# Reading a Nanobody Interface on the Protein Component of Ribonuclease P

## The target and its site

Our target today is the protein component of ribonuclease P, from a Chloroflexota bacterium. This small protein works alongside a catalytic RNA in trimming the front end of precursor tRNAs. The binder is a nanobody, a single antibody domain that reaches its target mainly through three loops, CDR1, CDR2 and CDR3. Residues in both chains are numbered straight along the sequence shown, not by an antibody scheme.

The target sequence: MSPIRIKKENRLRKTKEFSLVYSKGDSWVNELLVLKAMPNGIQGVTRFGFSVGKRAGNAVVRNTIKRRTREAVRHIPIVDGWDLVFIAKSRANKAKYNQLLSSVHNLLEKASLLNTGTTSQE

The starting nanobody: QVQLVESGGGLVQVGGSLRLSCVVSGSISSNYNMGWYRQAPGKRREMVADITSSDSIYYAGSVKGRFTISRDNAKKTSYLQMNNVKPEDTGVYYCRLTYRKLYWGQGTQVTVSS

Predicted complex (target, then binder):
Amino acid sequence: MSPIRIKKENRLRKTKEFSLVYSKGDSWVNELLVLKAMPNGIQGVTRFGFSVGKRAGNAVVRNTIKRRTREAVRHIPIVDGWDLVFIAKSRANKAKYNQLLSSVHNLLEKASLLNTGTTSQE
Amino acid sequence: QVQLVESGGGLVQVGGSLRLSCVVSGSISSNYNMGWYRQAPGKRREMVADITSSDSIYYAGSVKGRFTISRDNAKKTSYLQMNNVKPEDTGVYYCRLTYRKLYWGQGTQVTVSS
Repeated sequence: MSPIRIKKENRLRKTKEFSLVYSKGDSWVNELLVLKAMPNGIQGVTRFGFSVGKRAGNAVVRNTIKRRTREAVRHIPIVDGWDLVFIAKSRANKAKYNQLLSSVHNLLEKASLLNTGTTSQE
Repeated sequence: QVQLVESGGGLVQVGGSLRLSCVVSGSISSNYNMGWYRQAPGKRREMVADITSSDSIYYAGSVKGRFTISRDNAKKTSYLQMNNVKPEDTGVYYCRLTYRKLYWGQGTQVTVSS
């Protein structure tokens, strides 16, 4: 199982793209994160956005949380064809990396977006 | 194992209606996403409609207002009601299940005749 590289094509890059996911996406929540997700209609591509609540800390703290959350997402296989936004809550500042990883996994499982099967010949 | 069985395809006149069905064969929980994709000859497979585990519904712009997706969770079945069909709706329609991984059906042909 290889981590997903978040390439240019796998990024939600424009404000309108983020706003669409926020307004139309389904939400799942746990103690550390919110996941917003919707199908994107793009052939075989899943796109990621990362956000941190302003109450989570100063710019340095928020950037650190964002980076850790992005890294956790890279290690979890996700199905194609979705736009995902992960929003870190202030508690994520205190979380160990393994807690963030479990939190991401939990939300993707709740959303039925995990790709846990073998895909080498599929 | 998990399989998807599509049915309901066939020949339909322009402006007519057709209803596609997709049944999940095998054991899954109620937490799944289902959708319909289509592929015309020489073209890439494209999304038509999706219904999420939370019952949110998404349509391609080209079918909005004409097609309706629905789901019966007890029967683990998705339906695509196709109304006011157009020649550009011709293609193979695939059911897609998102549950732990992606599953695809074998497809059902829809041909819109003028």

Every structure and every binding outcome I describe is the output of a structure prediction model; none of it has been measured.

The site combines several surfaces. Strands supply the target's D26, W28, A37, M38, P39 and W82. K24 and the tail of a helix, E109 to A111, sit at its borders, and loops bring in V79, D80 and the stretch from S112 to T119. So we have greasy and aromatic patches, one prominent acid, and a lot of exposed backbone.

In the starting model, CDR1 uses N31 and N33 to reach the helix end. CDR2 sets T52 and S56 against the target's D26, and Y58 against M38 and P39. CDR3 lays T98 and L102 on V79, while R100 pairs backbone to backbone with T116. This design is our first baseline.

## CDR2 at D26 and W28, CDR3 at V79

The first variant carries three replacements: S54T and Y58F in CDR2, and L102A in CDR3. Together they are predicted to leave the binder's hold on the target looser than the baseline's. At 54, serine merely sits near the target's D26 and W28, while threonine hydrogen-bonds to D26 and rests against W28. At 58, phenylalanine keeps M38 and P39 but gives up tyrosine's hydrogen bond to the backbone of K24. At 102, alanine loses leucine's packing on V79, and T52 also comes away from W82. One plausible reason is that alanine is too small to cover V79, though the three changes are not separated. The baseline stays as it was.

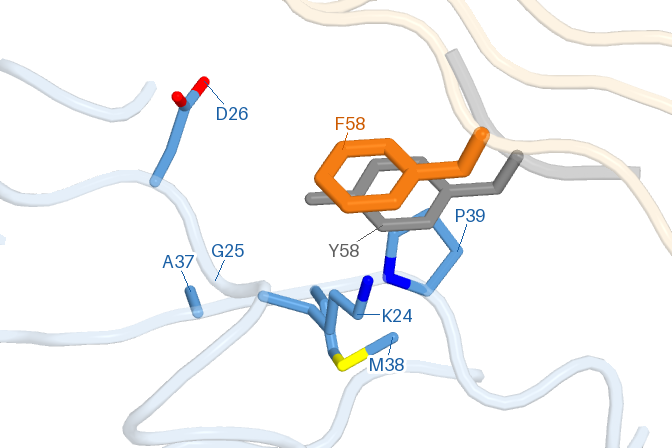
Close-up of Y58F, with the old side chain in gray, the new one in orange, and the target's K24, G25, D26, A37, M38 and P39 in blue. Dashes in these pictures mark polar contacts in a single prediction; the description keeps to bonds found in a majority of the models.

Next come S54I in CDR2 and K101R in CDR3. Here is the call for S54I with K101R: predicted binding is up, by a plain margin. Isoleucine at 54 now packs on the target's D26 and W28, where serine did little. At 101, arginine still covers G117 but loses the salt bridge lysine made with E122. L102 also picks up contact with D80. The likely gain is the larger nonpolar side chain beside W28, although the pair is only tested together. Both replacements carry forward, so the baseline now has I54 and R101.

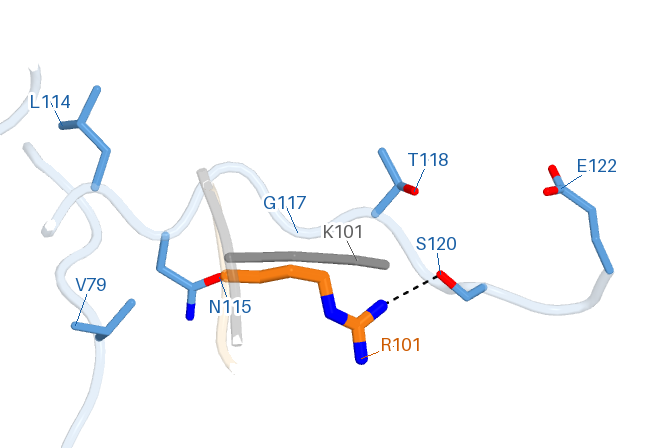
Close-up of K101R beside the target's V79, L114, N115, G117, T118, S120 and E122.

The following variant pairs N31S in CDR1 with I54S in CDR2. The N31S and I54S variant is predicted to underperform the baseline, plainly though not drastically. N31's side chain had been hydrogen-bonding to the backbone of the target's E109 and K110. Serine loses both of those, keeps the binder backbone's hydrogen bond to S112, and adds one from its own side chain to S112. At 54, serine is again just a neighbor of D26 and W28, and L102 lets go of D80. Serine is shorter than either residue it replaces, which may explain the lost reach at both places. N31 and I54 stay.

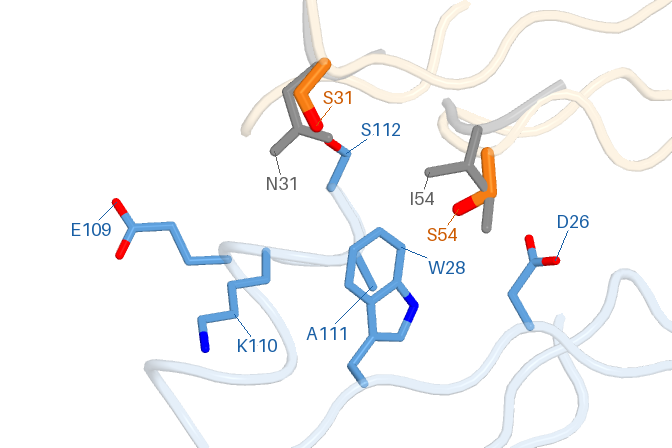
Close-up of N31S and I54S with the target's D26, W28, E109, K110, A111 and S112.

## CDR1 at the helix end, CDR3 at V79 and W82

Staying in CDR1, we replace two neighbors at once, N31F and Y32V. The predicted outcome of N31F with Y32V for engagement of the target is a loss, and a large one. F31 retains only the hydrogen bond from its backbone to S112; the side-chain bonds to the backbone of E109 and K110 are gone. Position 32 lies near S112 before and after, without a firm contact. Elsewhere Y58 gains a hydrogen bond to D26, while T52 loses W82 and L102 loses D80. The inference is simple: phenylalanine's ring has no polar group to offer the exposed helix-end backbone. The baseline is unchanged.

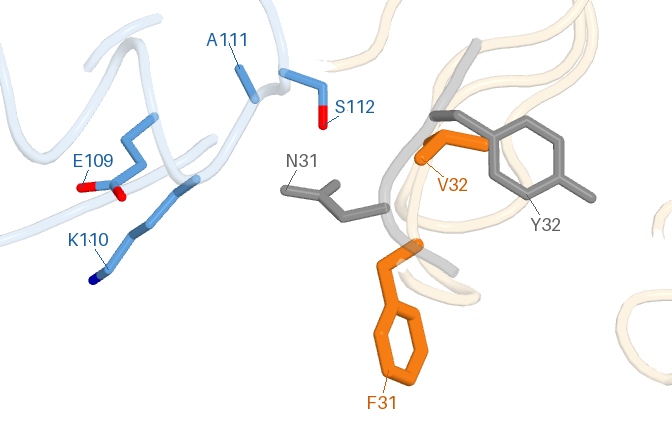
Close-up of N31F and Y32V with the target's E109, K110, A111 and S112.

Now three replacements: I54V in CDR2, with T98S and R101I in CDR3. They leave the predicted hold of the binder on the target much looser than the baseline's. V54 has no steady partner, where isoleucine packed on D26 and W28. S98 loses both the packing on V79 and the hydrogen bond from the binder's backbone to S112. I101 no longer covers G117 and only hovers near N115. Less nonpolar surface at 54 and 98 probably contributes, but three simultaneous changes leave the blame shared. None is kept.

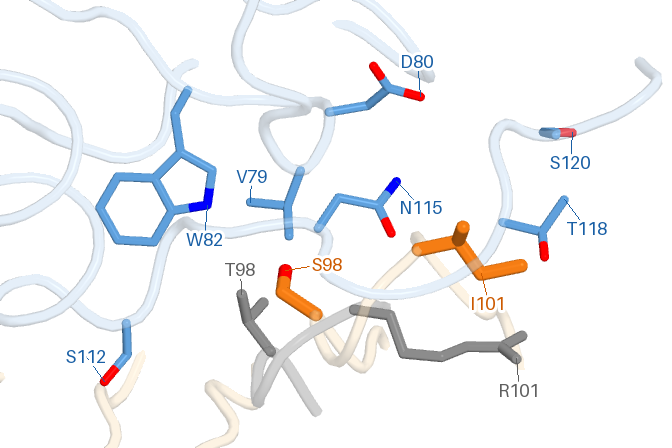
Close-up of R101I and T98S with the target's V79, D80, W82, S112, N115, T118 and S120.

Y58F returns, this time beside R100H in CDR3. Here is the call for Y58F with R100H: predicted binding is down, far down. The whole binder shifts on the target. F58 now sits on the target's L101, S102 and H105 instead of M38 and P39, and the backbone at 100 pairs with P3 rather than T116. The contacts M47 made with G41, R101 with G117 and L102 with V79 all vanish. These contacts describe the new pose without telling us which replacement provokes it. The baseline keeps Y58 and R100.

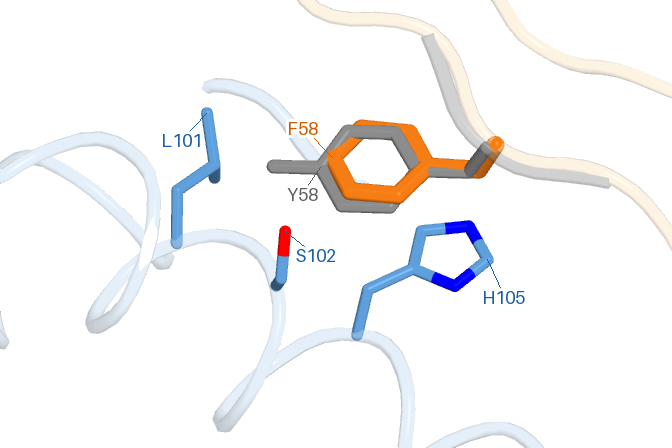
Close-up of Y58F with the old binder laid onto the new pose, near the target's L101, S102 and H105.

The next pair is M34I, in CDR1, and T98I, in CDR3. The M34I and T98I variant is predicted to outperform the baseline, again by a plain margin. Position 34 has no steady contact with the target in either model. At 98, isoleucine holds V79, adds W82, and keeps its backbone hydrogen bond to S112; L102 loses D80 along the way. A bulkier nonpolar side chain plausibly suits the space between V79 and W82, though a silent contribution from M34I can't be excluded. I34 and I98 join the baseline.

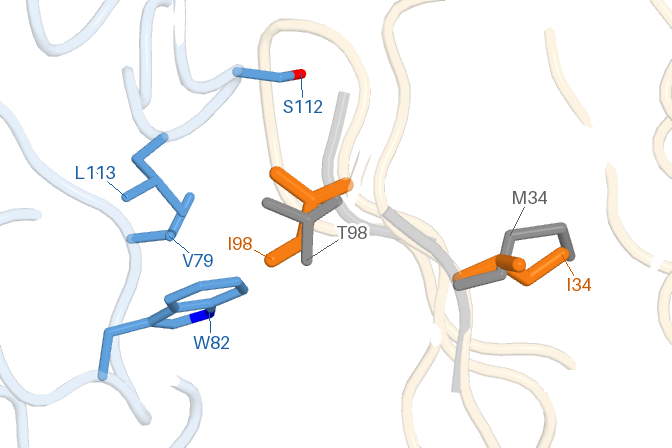
Close-up of T98I and M34I with the target's V79, W82, S112 and L113.

## From the helix end to the K24 edge

We go back to CDR1 with N31Y, and add T52H in CDR2. The predicted outcome of N31Y with T52H for engagement of the target is a heavy loss. In the baseline, N31 hydrogen-bonds to the backbone of E109, its own backbone reaches S112, and T52 joins a hydrogen bond to D26 with packing on W82. The variant gives no reliable model of the complex, so there are no new contacts to read. Both new side chains are bulkier, and crowding is a reasonable guess, no more. N31 and T52 remain.

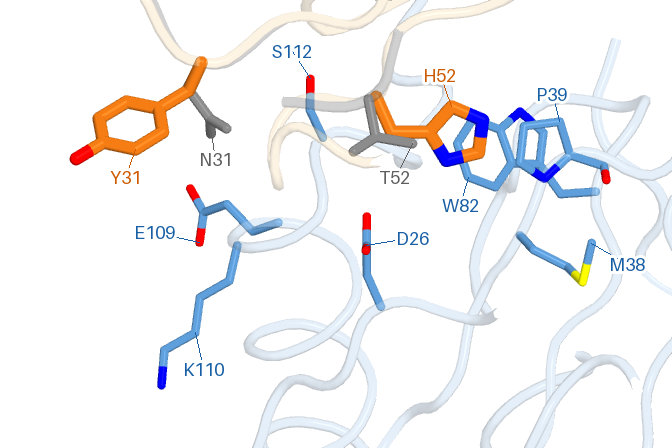
Close-up of T52H and N31Y, with the variant laid onto the earlier design's pose, beside the target's D26, M38, P39, W82, E109, K110 and S112.

Three CDR2 replacements follow: S53N, I54T and Y58F. Together they are predicted to leave the binder's hold on the target plainly tighter than the baseline's. S53 was only close to the target; N53 hydrogen-bonds to W28 and to the backbone of K110, and packs on A111. T54 keeps W28 and trades isoleucine's packing on D26 for a hydrogen bond to it. F58 gives up the K24 backbone but sits on G25, M38 and P39, while S56 adds packing on D26 to its hydrogen bond there. The new polar contacts from asparagine are the likeliest help, but the trio isn't pulled apart. All three carry forward.

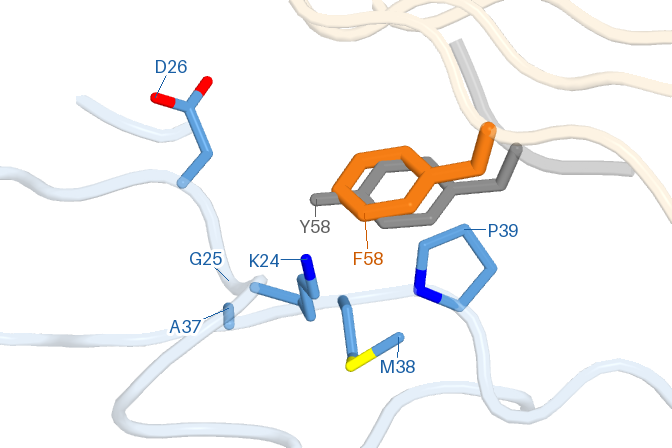
Close-up of Y58F with the target's K24, G25, D26, A37, M38 and P39.

On that baseline we try D55G and S56K in CDR2, with I98L in CDR3. Here is the call for D55G, S56K and I98L: predicted binding is flat. Position 55 has no steady contact before or after. K56 swaps serine's hydrogen bond to D26 for one to the backbone of K24, still packing on D26. L98 covers V79 and W82 just as isoleucine did. N31 gains a hydrogen bond to S112 and T54 packs on D26, while N33 leaves W82 and N53 leaves A111. Leucine and isoleucine are similar in size and greasiness, which fits the even result. The baseline is retained.

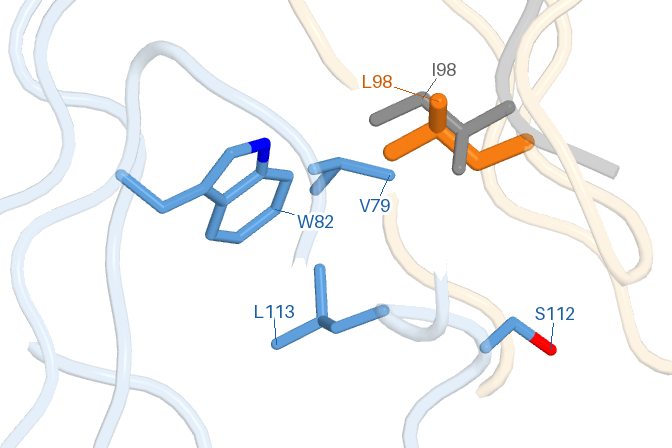
Close-up of I98L with the target's V79, W82, S112 and L113.

## Position 101 and its surroundings

Now N53S in CDR2 meets R101G in CDR3. The N53S and R101G variant is predicted to underperform the baseline by a wide margin. S53 drops asparagine's hydrogen bonds to W28 and the K110 backbone, and its packing on A111. Position 101 has only loose proximity to the 114–119 loop in either case. S56 also stops packing on D26, and R100 loses its backbone pairing with T116. Serine's shorter side chain probably can't replace what asparagine does, but glycine may also loosen the CDR3 loop. Both originals stay.

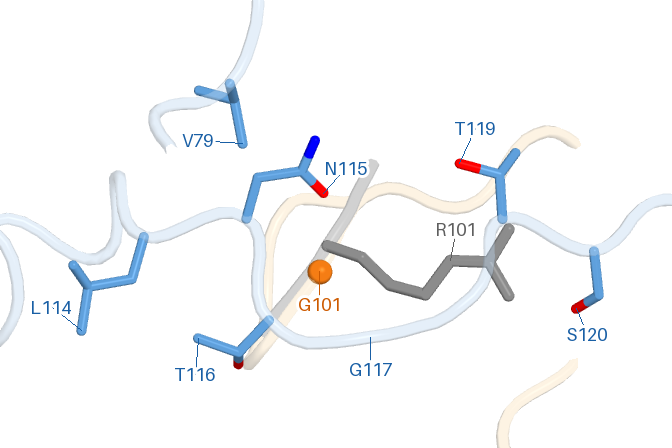
Close-up of R101G with the target's V79, L114, N115, T116, G117, T119 and S120.

Two CDR3 replacements come next, R96T and R101K. The predicted outcome of R96T with R101K for engagement of the target is a severe loss. In the baseline R96 is merely near W82, and R101 near V79 and the 114–119 loop. No trustworthy pose emerges for the variant, and those modest contacts don't explain so big a drop. Remember that lysine was the starting residue at 101, so it can't simply be ruled out there. The baseline stands.

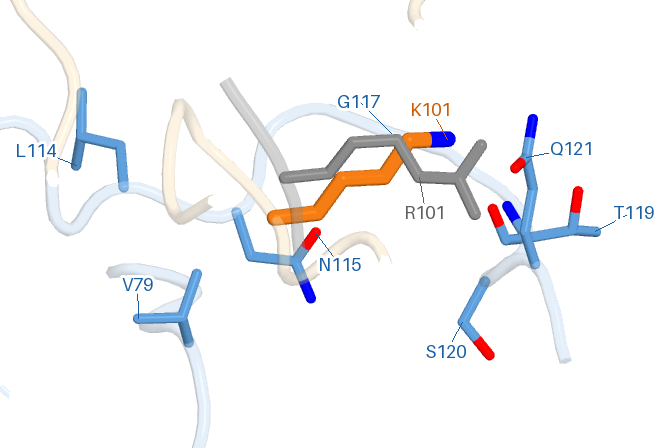
Close-up of R101K, with the variant laid onto the earlier design's pose, beside the target's V79, L114, N115, G117, T119, S120 and Q121.

The next variant combines D50F in CDR2 with I98W and R101E in CDR3. It is predicted to leave the hold of the binder on the target far looser than the baseline's. D50 had packed on P39 and I98 on V79 and W82; once more the model settles on no dependable arrangement. Two large aromatics may overfill places that held smaller residues, and R101E reverses a charge, but nothing here isolates a cause. All three are dropped.

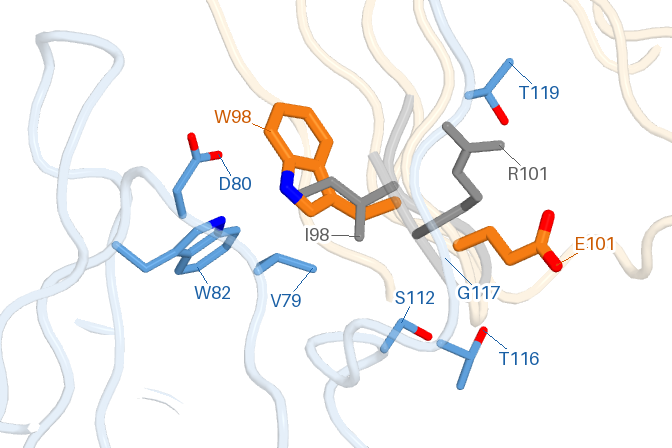
Close-up of R101E and I98W with the target's V79, D80, W82, S112, T116, G117 and T119.

## The D26 patch and the T116 backbone

We return to D26 with T52V and S56L in CDR2, plus Y32F in CDR1. Here is the call for Y32F, T52V and S56L: predicted binding is sharply down. T52 and S56 both hydrogen-bond to D26 in the baseline. In the variant the binder lands elsewhere, with V52 on the target's H75 and L101, and L56 on L101 too. F32 touches nothing steadily. Valine and leucine side chains can't hydrogen-bond to an acid, a likely reason to abandon D26. The baseline keeps its polar pair.

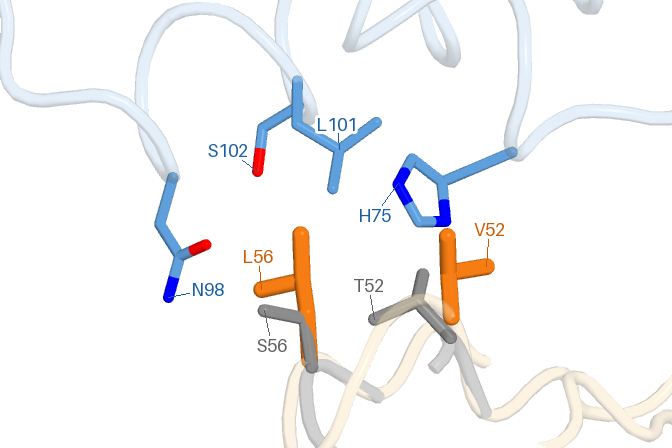
Close-up of T52V and S56L, with the old binder laid onto the new pose, near the target's H75, N98, L101 and S102.

Next, two glutamines: S56Q in CDR2 and R100Q in CDR3. The S56Q and R100Q variant is predicted to parallel the baseline. Q56 exchanges the hydrogen bond to D26 for one to the backbone of K24, and keeps packing on D26. At 100 the contacts with T116 are made by the binder's backbone, and they persist. That offers a natural reading: the side chain there matters less than the strand-like pairing beneath it. With no gain, S56 and R100 stay.

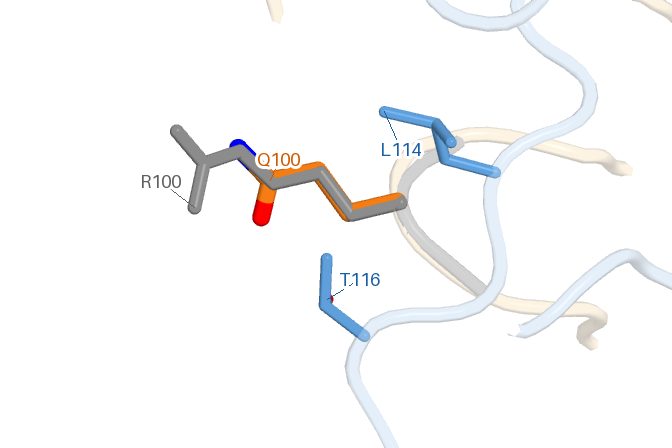
Close-up of R100Q with the target's L114 and T116.

We stay in CDR3 for R100K and L102V. The predicted outcome of R100K with L102V for engagement of the target is no change. K100 preserves the backbone pairing with T116, and V102 still packs on V79. Each replacement is conservative, one in charge and the other in nonpolar character, which fits a level result. The baseline is not replaced.

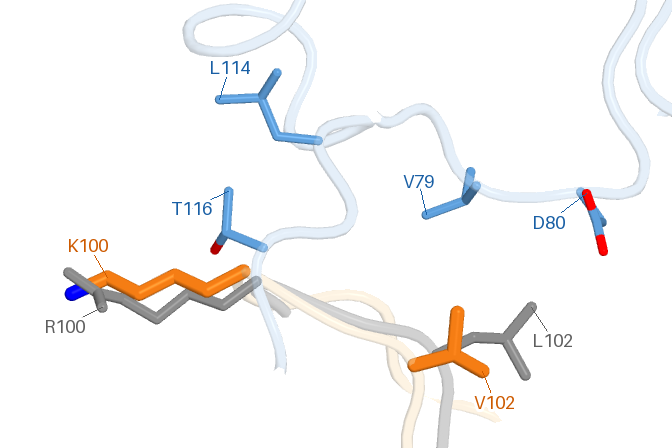
Close-up of R100K and L102V with the target's V79, D80, L114 and T116.

Position 52 comes up again, as T52F, alongside R101H in CDR3. This pair is predicted to leave the binder's hold on the target much looser than the baseline's. T52 gives a hydrogen bond to D26 and packing on D26 and W82, and the variant yields no pose firm enough to compare. Phenylalanine can't supply that side-chain hydrogen bond, which may matter, though R101H is tested in the same breath. T52 and R101 stay.

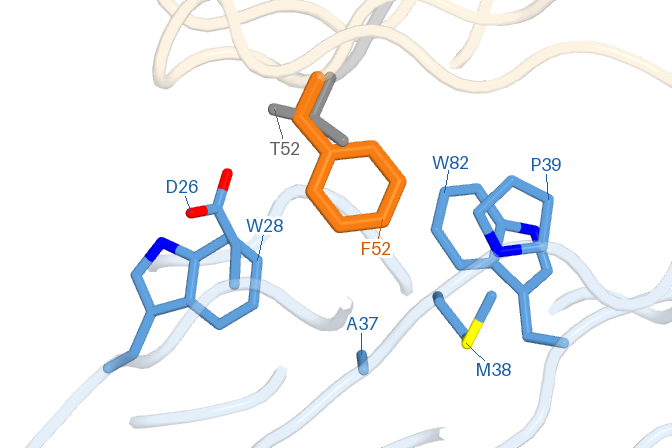
Close-up of T52F with the target's D26, W28, A37, M38, P39 and W82.

Finally, in CDR1, Y32T and N33T. Here is the call for Y32T with N33T: predicted binding is down by a large margin. N33's side chain had bonded to the backbone of the target's A111 and S112; T33 loses that and keeps only its packing on W82. Position 32 stays near S112 either way. N53 also loses its hydrogen bond to W28, and S56 its packing on D26. Threonine lacks asparagine's amide, a probable reason the helix-end contact goes. Neither replacement is kept.

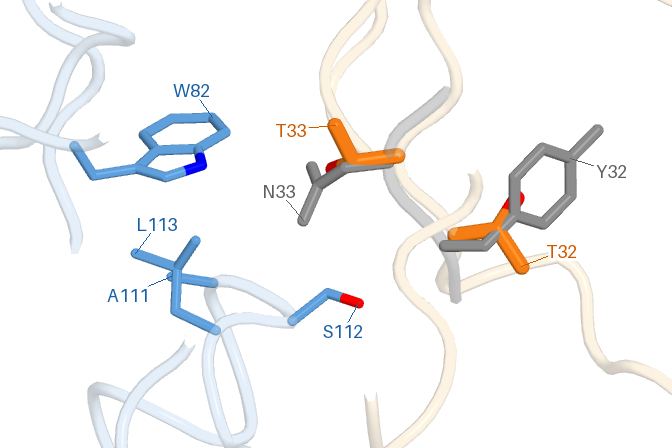
Close-up of N33T and Y32T with the target's W82, A111, S112 and L113.

The best design overall is therefore the baseline set by S53N, I54T and Y58F. Against the starting nanobody it carries M34I, S53N, S54T, Y58F, T98I and K101R, and its predicted binding is far better.

The final nanobody: QVQLVESGGGLVQVGGSLRLSCVVSGSISSNYNIGWYRQAPGKRREMVADITNTDSIFYAGSVKGRFTISRDNAKKTSYLQMNNVKPEDTGVYYCRLIYRRLYWGQGTQVTVSS

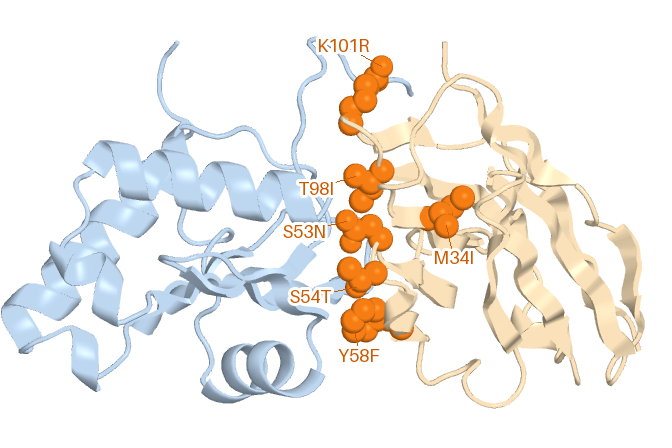
The whole final complex, with the target in pale blue, the binder in pale orange, and the side chains that differ from the start as orange spheres.

## What this target wants from a binder

The predictions favor polar side chains facing the helix end. Asparagine at binder positions 31, 33 and 53 reaches the exposed backbone around the target's E109 to S112, and every variant that removes one of them fares worse. Each time a partner changes too, so the case is consistent rather than proven.

At D26, they favor small and polar. Threonine at 52 appears in every leading design, while histidine, valine and phenylalanine there all sit in variants predicted to be much worse. Position 56 is more forgiving: serine, lysine and glutamine look equivalent, but leucine appears only in a variant that lands elsewhere. At 54, isoleucine and threonine both occur in improved designs and both touch W28; serine and valine do less.

For V79 and W82, they favor medium-sized nonpolar residues: isoleucine or leucine at 98, and leucine or valine at 102. Serine or tryptophan at 98, and alanine at 102, come with losses. Position 58 wants a ring over M38 and P39, but whether tyrosine or phenylalanine is better stays open, since phenylalanine appears in both weaker and stronger variants.

At 100, protect the backbone pairing with T116; arginine, lysine and glutamine all allow it, while histidine comes with a shifted pose. At 101, arginine is the safest choice on this evidence, for reasons its thin contacts don't explain. The broad caution is to avoid large aromatics at 31, 50, 52 and 98, and greasy side chains where D26 is looking for a polar partner.